# Side-chain replacements in a minibinder against a DUF1488 protein

The target, a DUF1488 domain-containing protein from Janthinobacterium (possibly one domain of it): MPYEILRDSIALEQAGDAIRFHLSVFGVEKTCRITVTALRSLDQGQGGDLLVIFDTHRLRIGQRAFSYLSRDLLVSGVVLRALDF

The starting 94-residue minibinder: MARFTLIIKVNKDDSYKKGAADFMINVLRNRGFKVKSRISKDPKDPNILRIRLELEREPSEGETLKEVRDLLYKIVDLFSTKSGLNIELLKEEN

Backbone model:
């Protein structure tokens, strides 16, 4: 796999509006975020725990973050929103 | 016009590092480098591939040659230290 979500990096942000995670791309670590709106959309509005929703869709989230980073690894950050899915 | 020649050495069976080298070429192109690549076997070890990269980049408006060089060195450092690529800068021309 050219990328990996670092499991120990997954955390709900203090404001409660996103989950922050680190993606390792060939060893280069990048900070990424996925919005609560995107997670709720992935969960189809079922109202589950955000961290459980993240884990359920972890592969899809990682793939989308990687697609952004494959276009420009040197970006300052990646934010995944509902429209990215 | 800034020109650089890099040599990346990677074991032919190391799919991770071969992938990292391909990704590095992608990163260079996305940052404005024209990249020509040629692959050959290392003359001393047939298990080692030599990936020769010929890079060209015009400085952007307001950008110095030093800033182009620093950008290349930053990318080389990332892939050397984080991805473990064996990268040698063979030649640099202004």
């Amino acid at each position: 796999m050219p990328y990996e979500i670092l499991r120990d990096s997954i955390a709900l942000e203090q404001a409660g509006d996103a989950i922050r995670f680190h993606l390792s791309v060939f060893g280069v670590e990048k900070t990424c975020r996925i919005t609560v709106t995107a997670l709720r959309s992935l969960d189809q509005g079922q109202g589950g725990d955000l961290l459980v929703i993240f884990d359920t869709h972890r592969l899809r989230i990682g793939q989308r973050a990687f697609s952004y980073l494959s276009r420009d690894l040197l970006v300052s950050g990646v934010v995944l929103r509902a429209l990215d899915f | 016009m800034a020109r650089f020649t890099l040599i990346i050495k990677v074991n032919k069976d190391d799919s991770y590092k071969k992938g990292a080298a391909d990704f590095m070429i992608n990163v260079l192109r996305n940052r404005g480098f024209k990249v020509k690549s040629r692959i050959s076997k290392d003359p001393k070890d047939p298990n080692i591939l030599r990936i020769r990269l010929e890079l060209e980049r015009e400085p952007s408006e307001g950008e110095t040659l030093k800033e182009v060089r620093d950008l290349l060195y930053k990318i080389v450092d990332l892939f050397s230290t984080k991805s473990g690529l064996n990268i040698e800068l063979l030649k640099e021309e202004n």

The site on the target comprised loop residues Phe26, Gly27 and Asp72 through Leu74, with neighbours including Val28 on a strand and Phe66, Ser70 and Arg71 on a helix. The binder faced it with two helices. All structures and changes in binding described here were computed, not measured. Each step made one replacement in the reference, the best design up to that point.

## Step 1: S83F

S83F, in binder helix 2, was predicted to be severely damaging. Ser83 had rested against target Phe26 and hydrogen-bonded to its backbone, whereas the variant found no reliable placement. Phenylalanine cannot make that bond and probably crowded the spot.

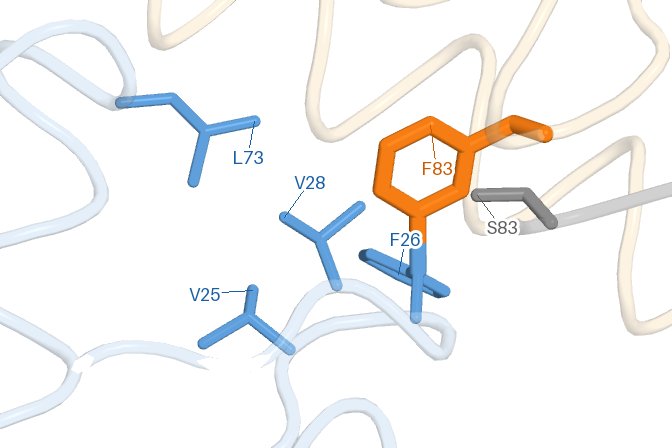
S83F near target Val25, Phe26, Val28 and Leu73, with the old side chain gray, the new one orange and target residues blue. Throughout, dashed lines are the polar contacts of just the one model drawn; the description keeps to bonds found in a majority of the models.

## Step 2: Y16F

Y16F, in helix 1, was predicted to be tolerated. Removing the hydroxyl cost the hydrogen bonds to the backbone of target Phe26 and Gly27, but the ring stayed against Phe26, and binder Leu78 reached target Val28. Those bonds appeared dispensable, though without a gain Tyr16 stayed.

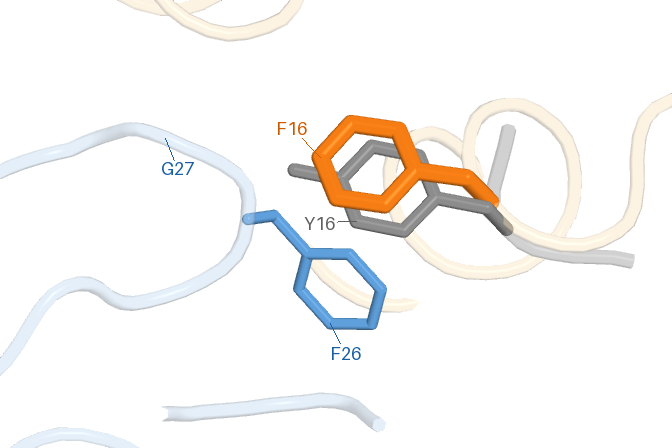
Y16F beside target Phe26 and Gly27.

## Step 3: G19Y

The helix 1 replacement G19Y was predicted to be advantageous and became the reference. Glycine had only grazed target Phe26, while tyrosine lay against both Phe26 and Pro2. Covering these nonpolar rings apparently outweighed the accompanying loss of binder Tyr16's hydrogen bonds.

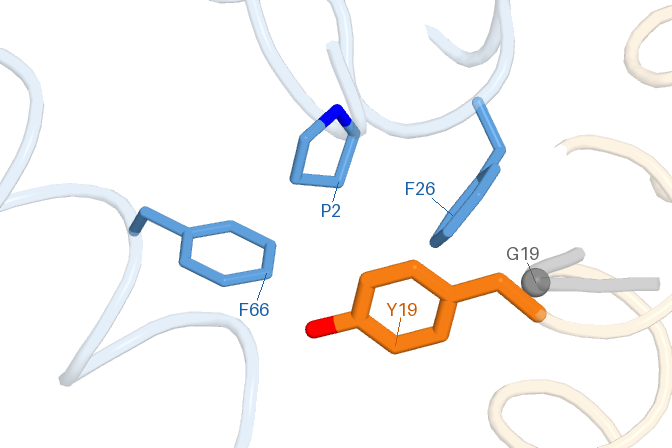
G19Y with target Pro2, Phe26 and Phe66.

## Step 4: N30D

With N30D, the change was predicted to be highly damaging. Asn30, in helix 1, had touched target Arg71 and hydrogen-bonded to its backbone; with aspartate the docking became uncertain. A carboxylate cannot donate a hydrogen bond and may also have been repelled by target Asp72.

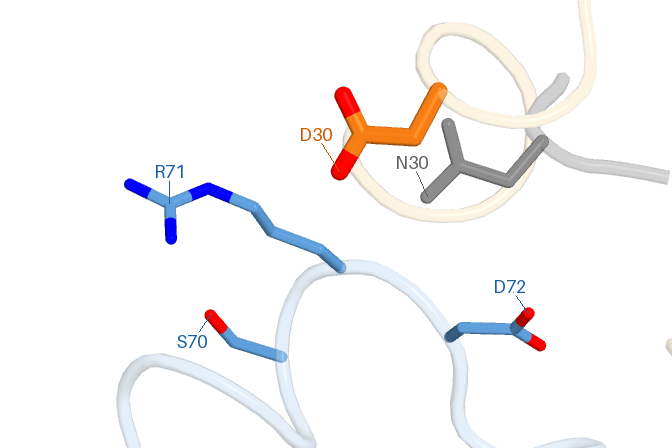
N30D near target Ser70, Arg71 and Asp72.

## Step 5: A20M

A20M was predicted to be very damaging. Ala20, in helix 1, had sat directly against target Phe26, and no convincing complex emerged with methionine. There was probably too little room for the longer side chain.

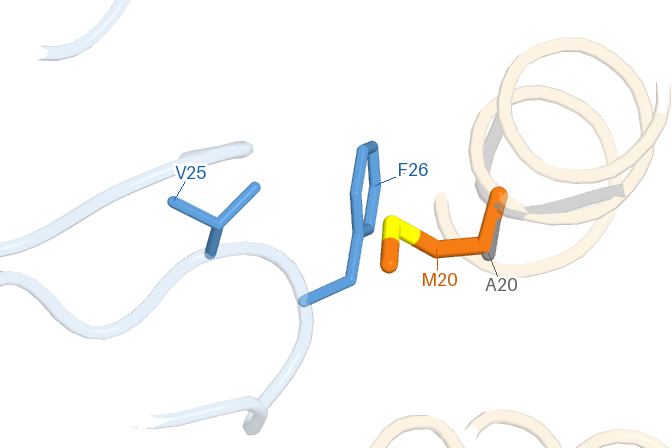
A20M near target Val25 and Phe26, with the variant laid onto the earlier design's pose.

## Step 6: V27T

V27T, in helix 1, was predicted to be advantageous and was carried forward. Valine had simply leaned on target Leu73; threonine hydrogen-bonded to that residue's backbone and contacted Asp72 and Leu74. A hydroxyl on a similarly sized side chain plausibly suited the exposed loop backbone.

Nearby, binder Asn30 moved its hydrogen bond from target Arg71 to Asp72, binder Tyr19 reached target Phe66, and binder Phe23 left target Leu73.

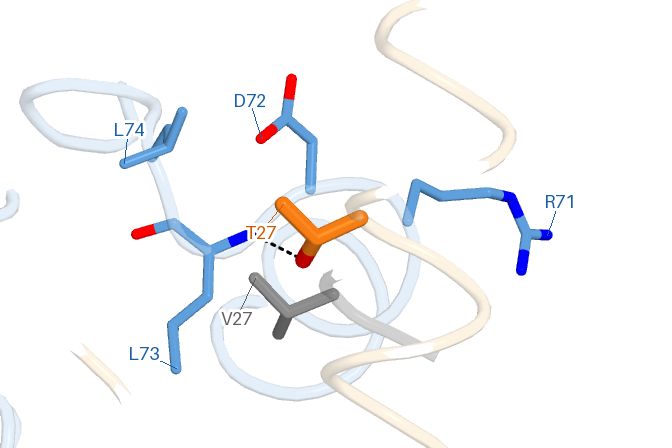
V27T beside target Arg71, Asp72, Leu73 and Leu74.

## Step 7: K74Y

In helix 2, K74Y was predicted to be strongly damaging. Binder Lys74 had lain against target Leu74, presumably through its flexible aliphatic stem, and the variant could not be placed with confidence. A rigid ring may have fitted poorly, although that contact hardly explained so large an effect.

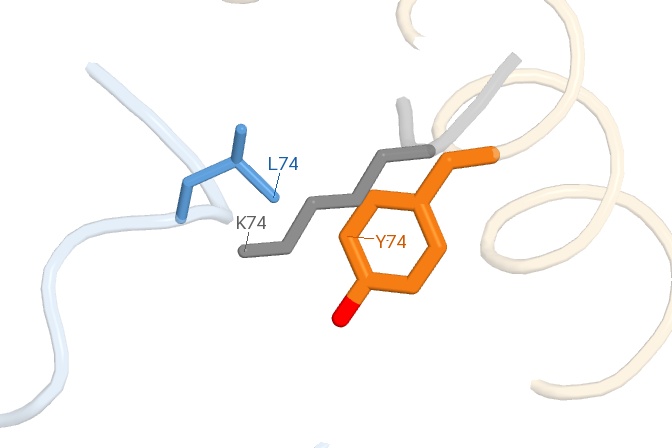
K74Y next to target Leu74.

## Step 8: F23Y

F23Y was predicted to be severely damaging. From helix 1, Phe23 had nestled among target Val25, Phe26, Phe66 and Ser70, but tyrosine left the complex poorly defined. This largely nonpolar hollow probably offered the added hydroxyl neither space nor a suitable partner.

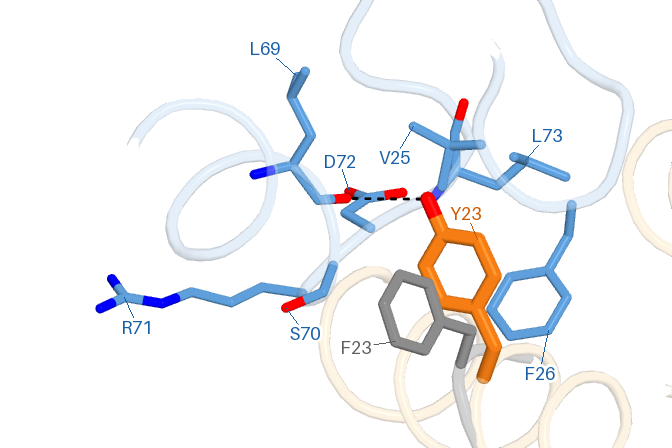
F23Y with target Val25, Phe26 and Leu69 through Leu73.

## Step 9: Y19I

Y19I was predicted to be damaging, though not drastically. Tyrosine had spanned target Pro2, Phe26 and Phe66, whereas isoleucine retained only Phe26. New contacts elsewhere, with target Leu69, Arg71 and Leu74, did not compensate. As the comparison with glycine had suggested, the ring's reach seemed to matter.

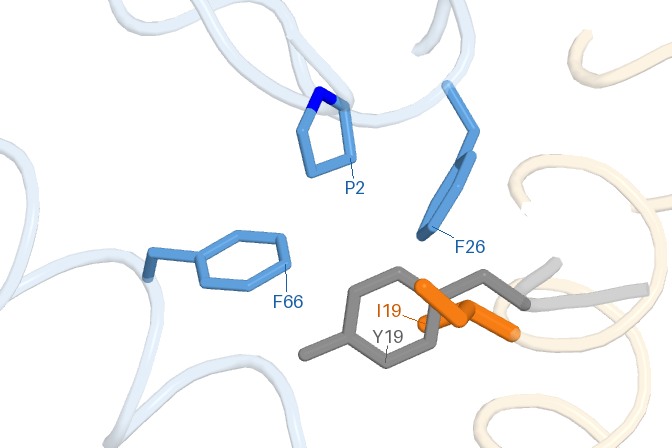
Y19I with target Pro2, Phe26 and Phe66.

## Step 10: A20V

Even the modest enlargement A20V was predicted to be highly damaging. Valine still touched target Phe26, as alanine had, but binder Thr27 lost contact with target Leu74. Taken with the methionine result, this suggested that extra bulk here disturbed the seating of helix 1.

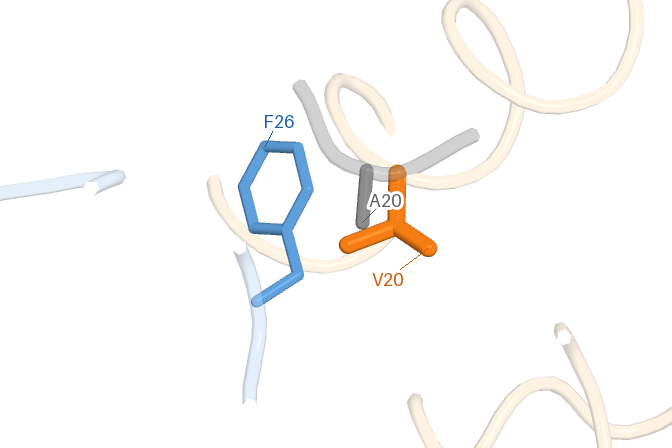
A20V against target Phe26.

## Step 11: R31M

R31M, in helix 1, was predicted to be very damaging. Arg31 had formed a salt bridge with target Asp72 while lying against Leu74, and the variant had no dependable binding mode. Methionine could supply nonpolar surface but no charge, pointing to the salt bridge as the important loss.

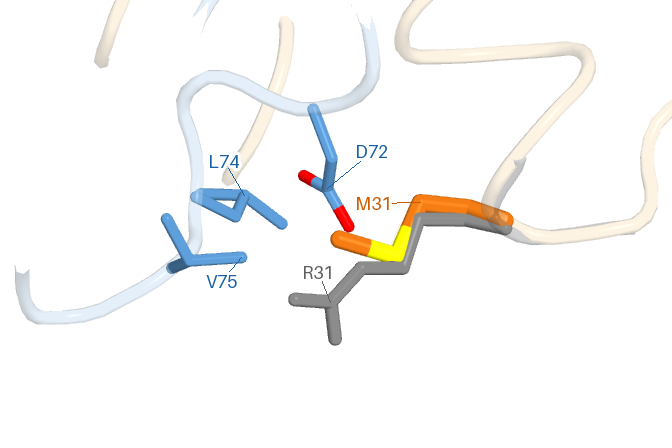
R31M near target Asp72, Leu74 and Val75, with the variant laid onto the earlier design's pose.

## Step 12: N30I

N30I was predicted to be strongly damaging. In this reference Asn30 touched and hydrogen-bonded to target Asp72, and with isoleucine the arrangement of the two proteins became doubtful. Since aspartate had also fared badly, the position seemed to favor a neutral, polar side chain.

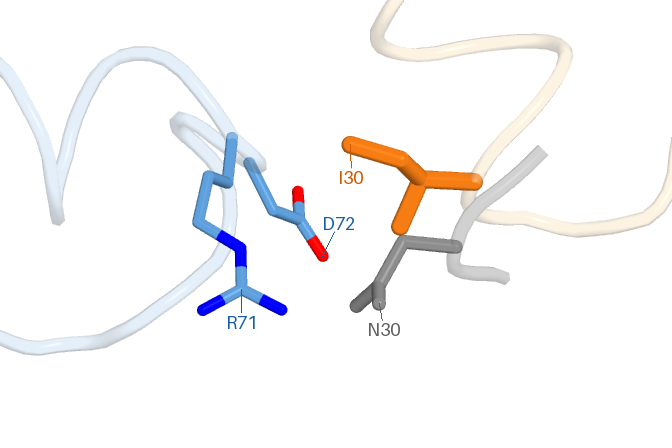
N30I near target Arg71 and Asp72.

## Step 13: F23V

F23V was predicted to be advantageous, giving a new reference. Valine kept target Phe26 and Ser70, gave up Val25 and Phe66, and picked up Leu73. Binder Tyr16 also reached target Met1, and binder Asn26 met target Arg71. A smaller nonpolar group may have let the helix settle more comfortably, consistent with the penalty for the larger tyrosine.

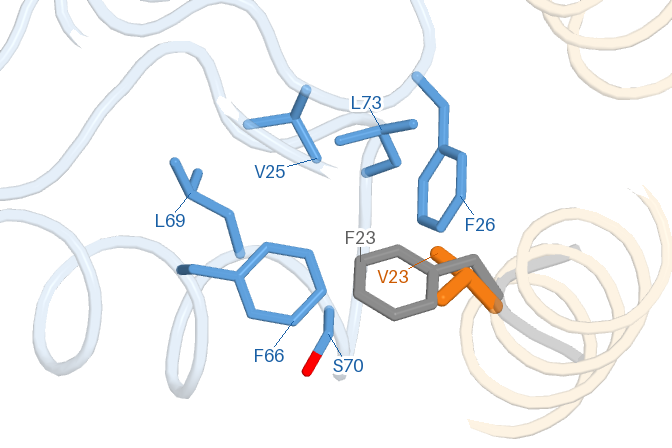
F23V with target Val25, Phe26, Phe66, Leu69, Ser70 and Leu73.

## Step 14: I7L

I7L, in strand 1, was predicted to be tolerated, and the reference stood. Neither isomer made a persistent contact with the target, so the exchange presumably left the interface alone.

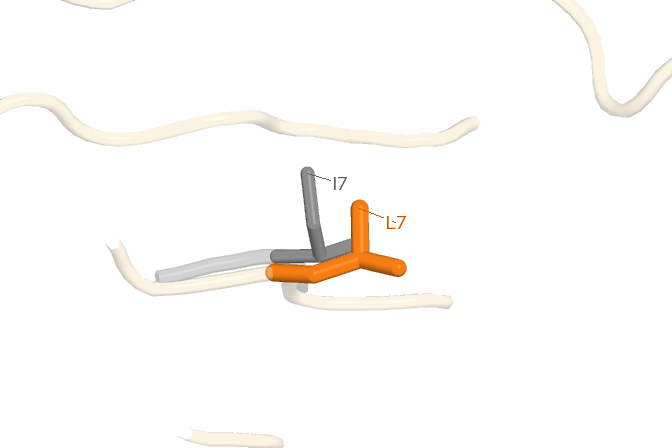
I7L, with no target residue close enough to be drawn.

## Step 15: F79E

The helix 2 replacement F79E was predicted to be severely damaging. Phe79 had packed against target Leu73, and glutamate yielded no credible complex. It probably both removed hydrophobic packing and put a charge into nonpolar surroundings.

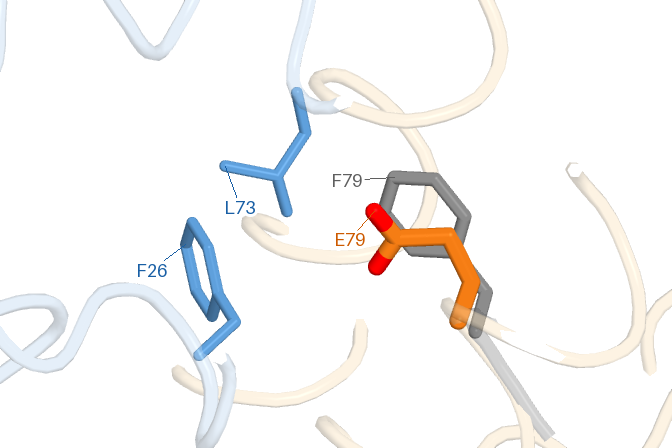
F79E near target Phe26 and Leu73, with the variant laid onto the earlier design's pose.

## Step 16: T5I

T5I was predicted to be neutral and was not kept. This strand 1 position had no lasting contact with the target before or after, so the added hydrophobicity apparently had nothing to engage.

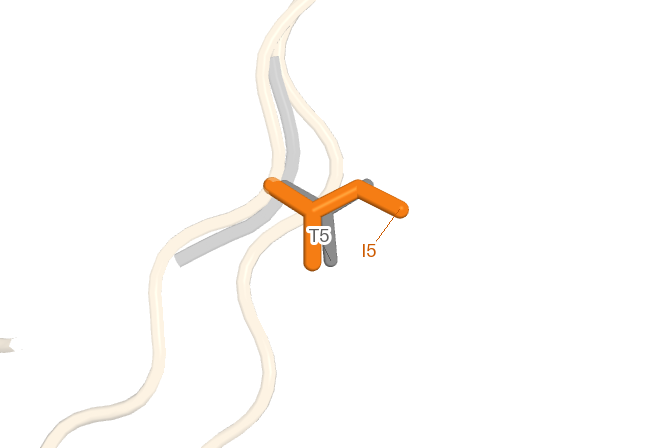
T5I, with no target residue near enough to show.

## Step 17: K66E

Despite reversing a charge, K66E was predicted to be tolerated, though it was not adopted. Neither lysine nor glutamate at this helix 2 position engaged the target steadily, which probably made the charge unimportant.

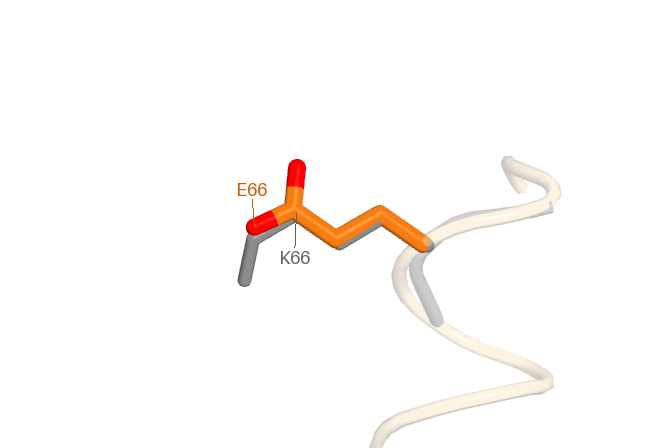
K66E, with no target residue within drawing range.

## Step 18: I39T

For I39T, in strand 2, the prediction was essentially no change, and Ile39 remained. Both side chains lacked a stable contact with the target, so the shift in polarity presumably mattered little to the interface.

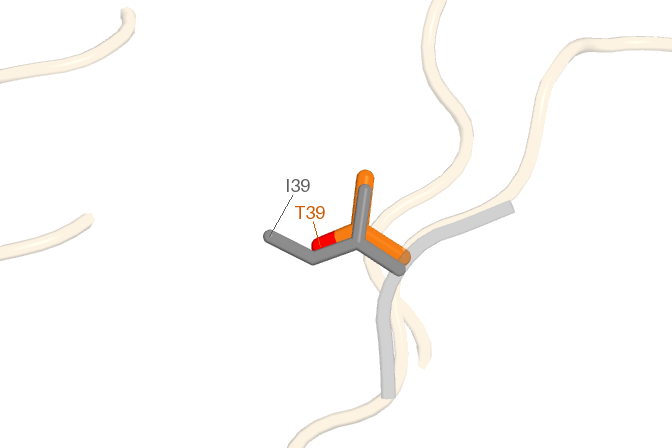
I39T, with no target residue nearby to draw.

## The final design

The best design combined G19Y, V27T and F23V. It was predicted to bind far better than the start, with a confidently modelled interface.

Its sequence: MARFTLIIKVNKDDSYKKYAADVMINTLRNRGFKVKSRISKDPKDPNILRIRLELEREPSEGETLKEVRDLLYKIVDLFSTKSGLNIELLKEEN

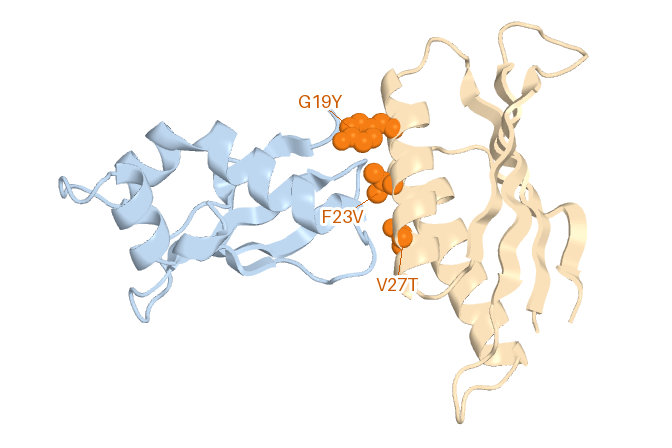
The whole final complex, with the target pale blue, the binder pale orange and side chains that differ from the start as orange spheres.

## What the target wants from a binder

Around target Phe26, the predictions favored nonpolar packing of carefully matched size. That meant a far-reaching aromatic at binder position 19, a small alanine at 20 and a compact valine at 23, with Ser83 bonding to the target backbone. At binder position 16, either tyrosine or phenylalanine served.

Along the target loop from Asp72 to Leu74, they favored a mixture of polar and nonpolar partners. Binder Thr27 hydrogen-bonded to the backbone, Arg31 paired with the aspartate, and Phe79 and Lys74 covered target Leu73 and Leu74, respectively. Neutral, polar Asn30 was preferred, although in the final model it only touched target Asp72. Binder Asn26, Ile75, Leu78 and Lys82 also contributed contacts but were never varied.

The predictions argued against extra bulk at binder positions 20 and 83, tyrosine at 23 or 74, an acid at 30 or 79, and nonpolar replacements at 30 or 31. The replacements tried away from the interface brought no predicted gain.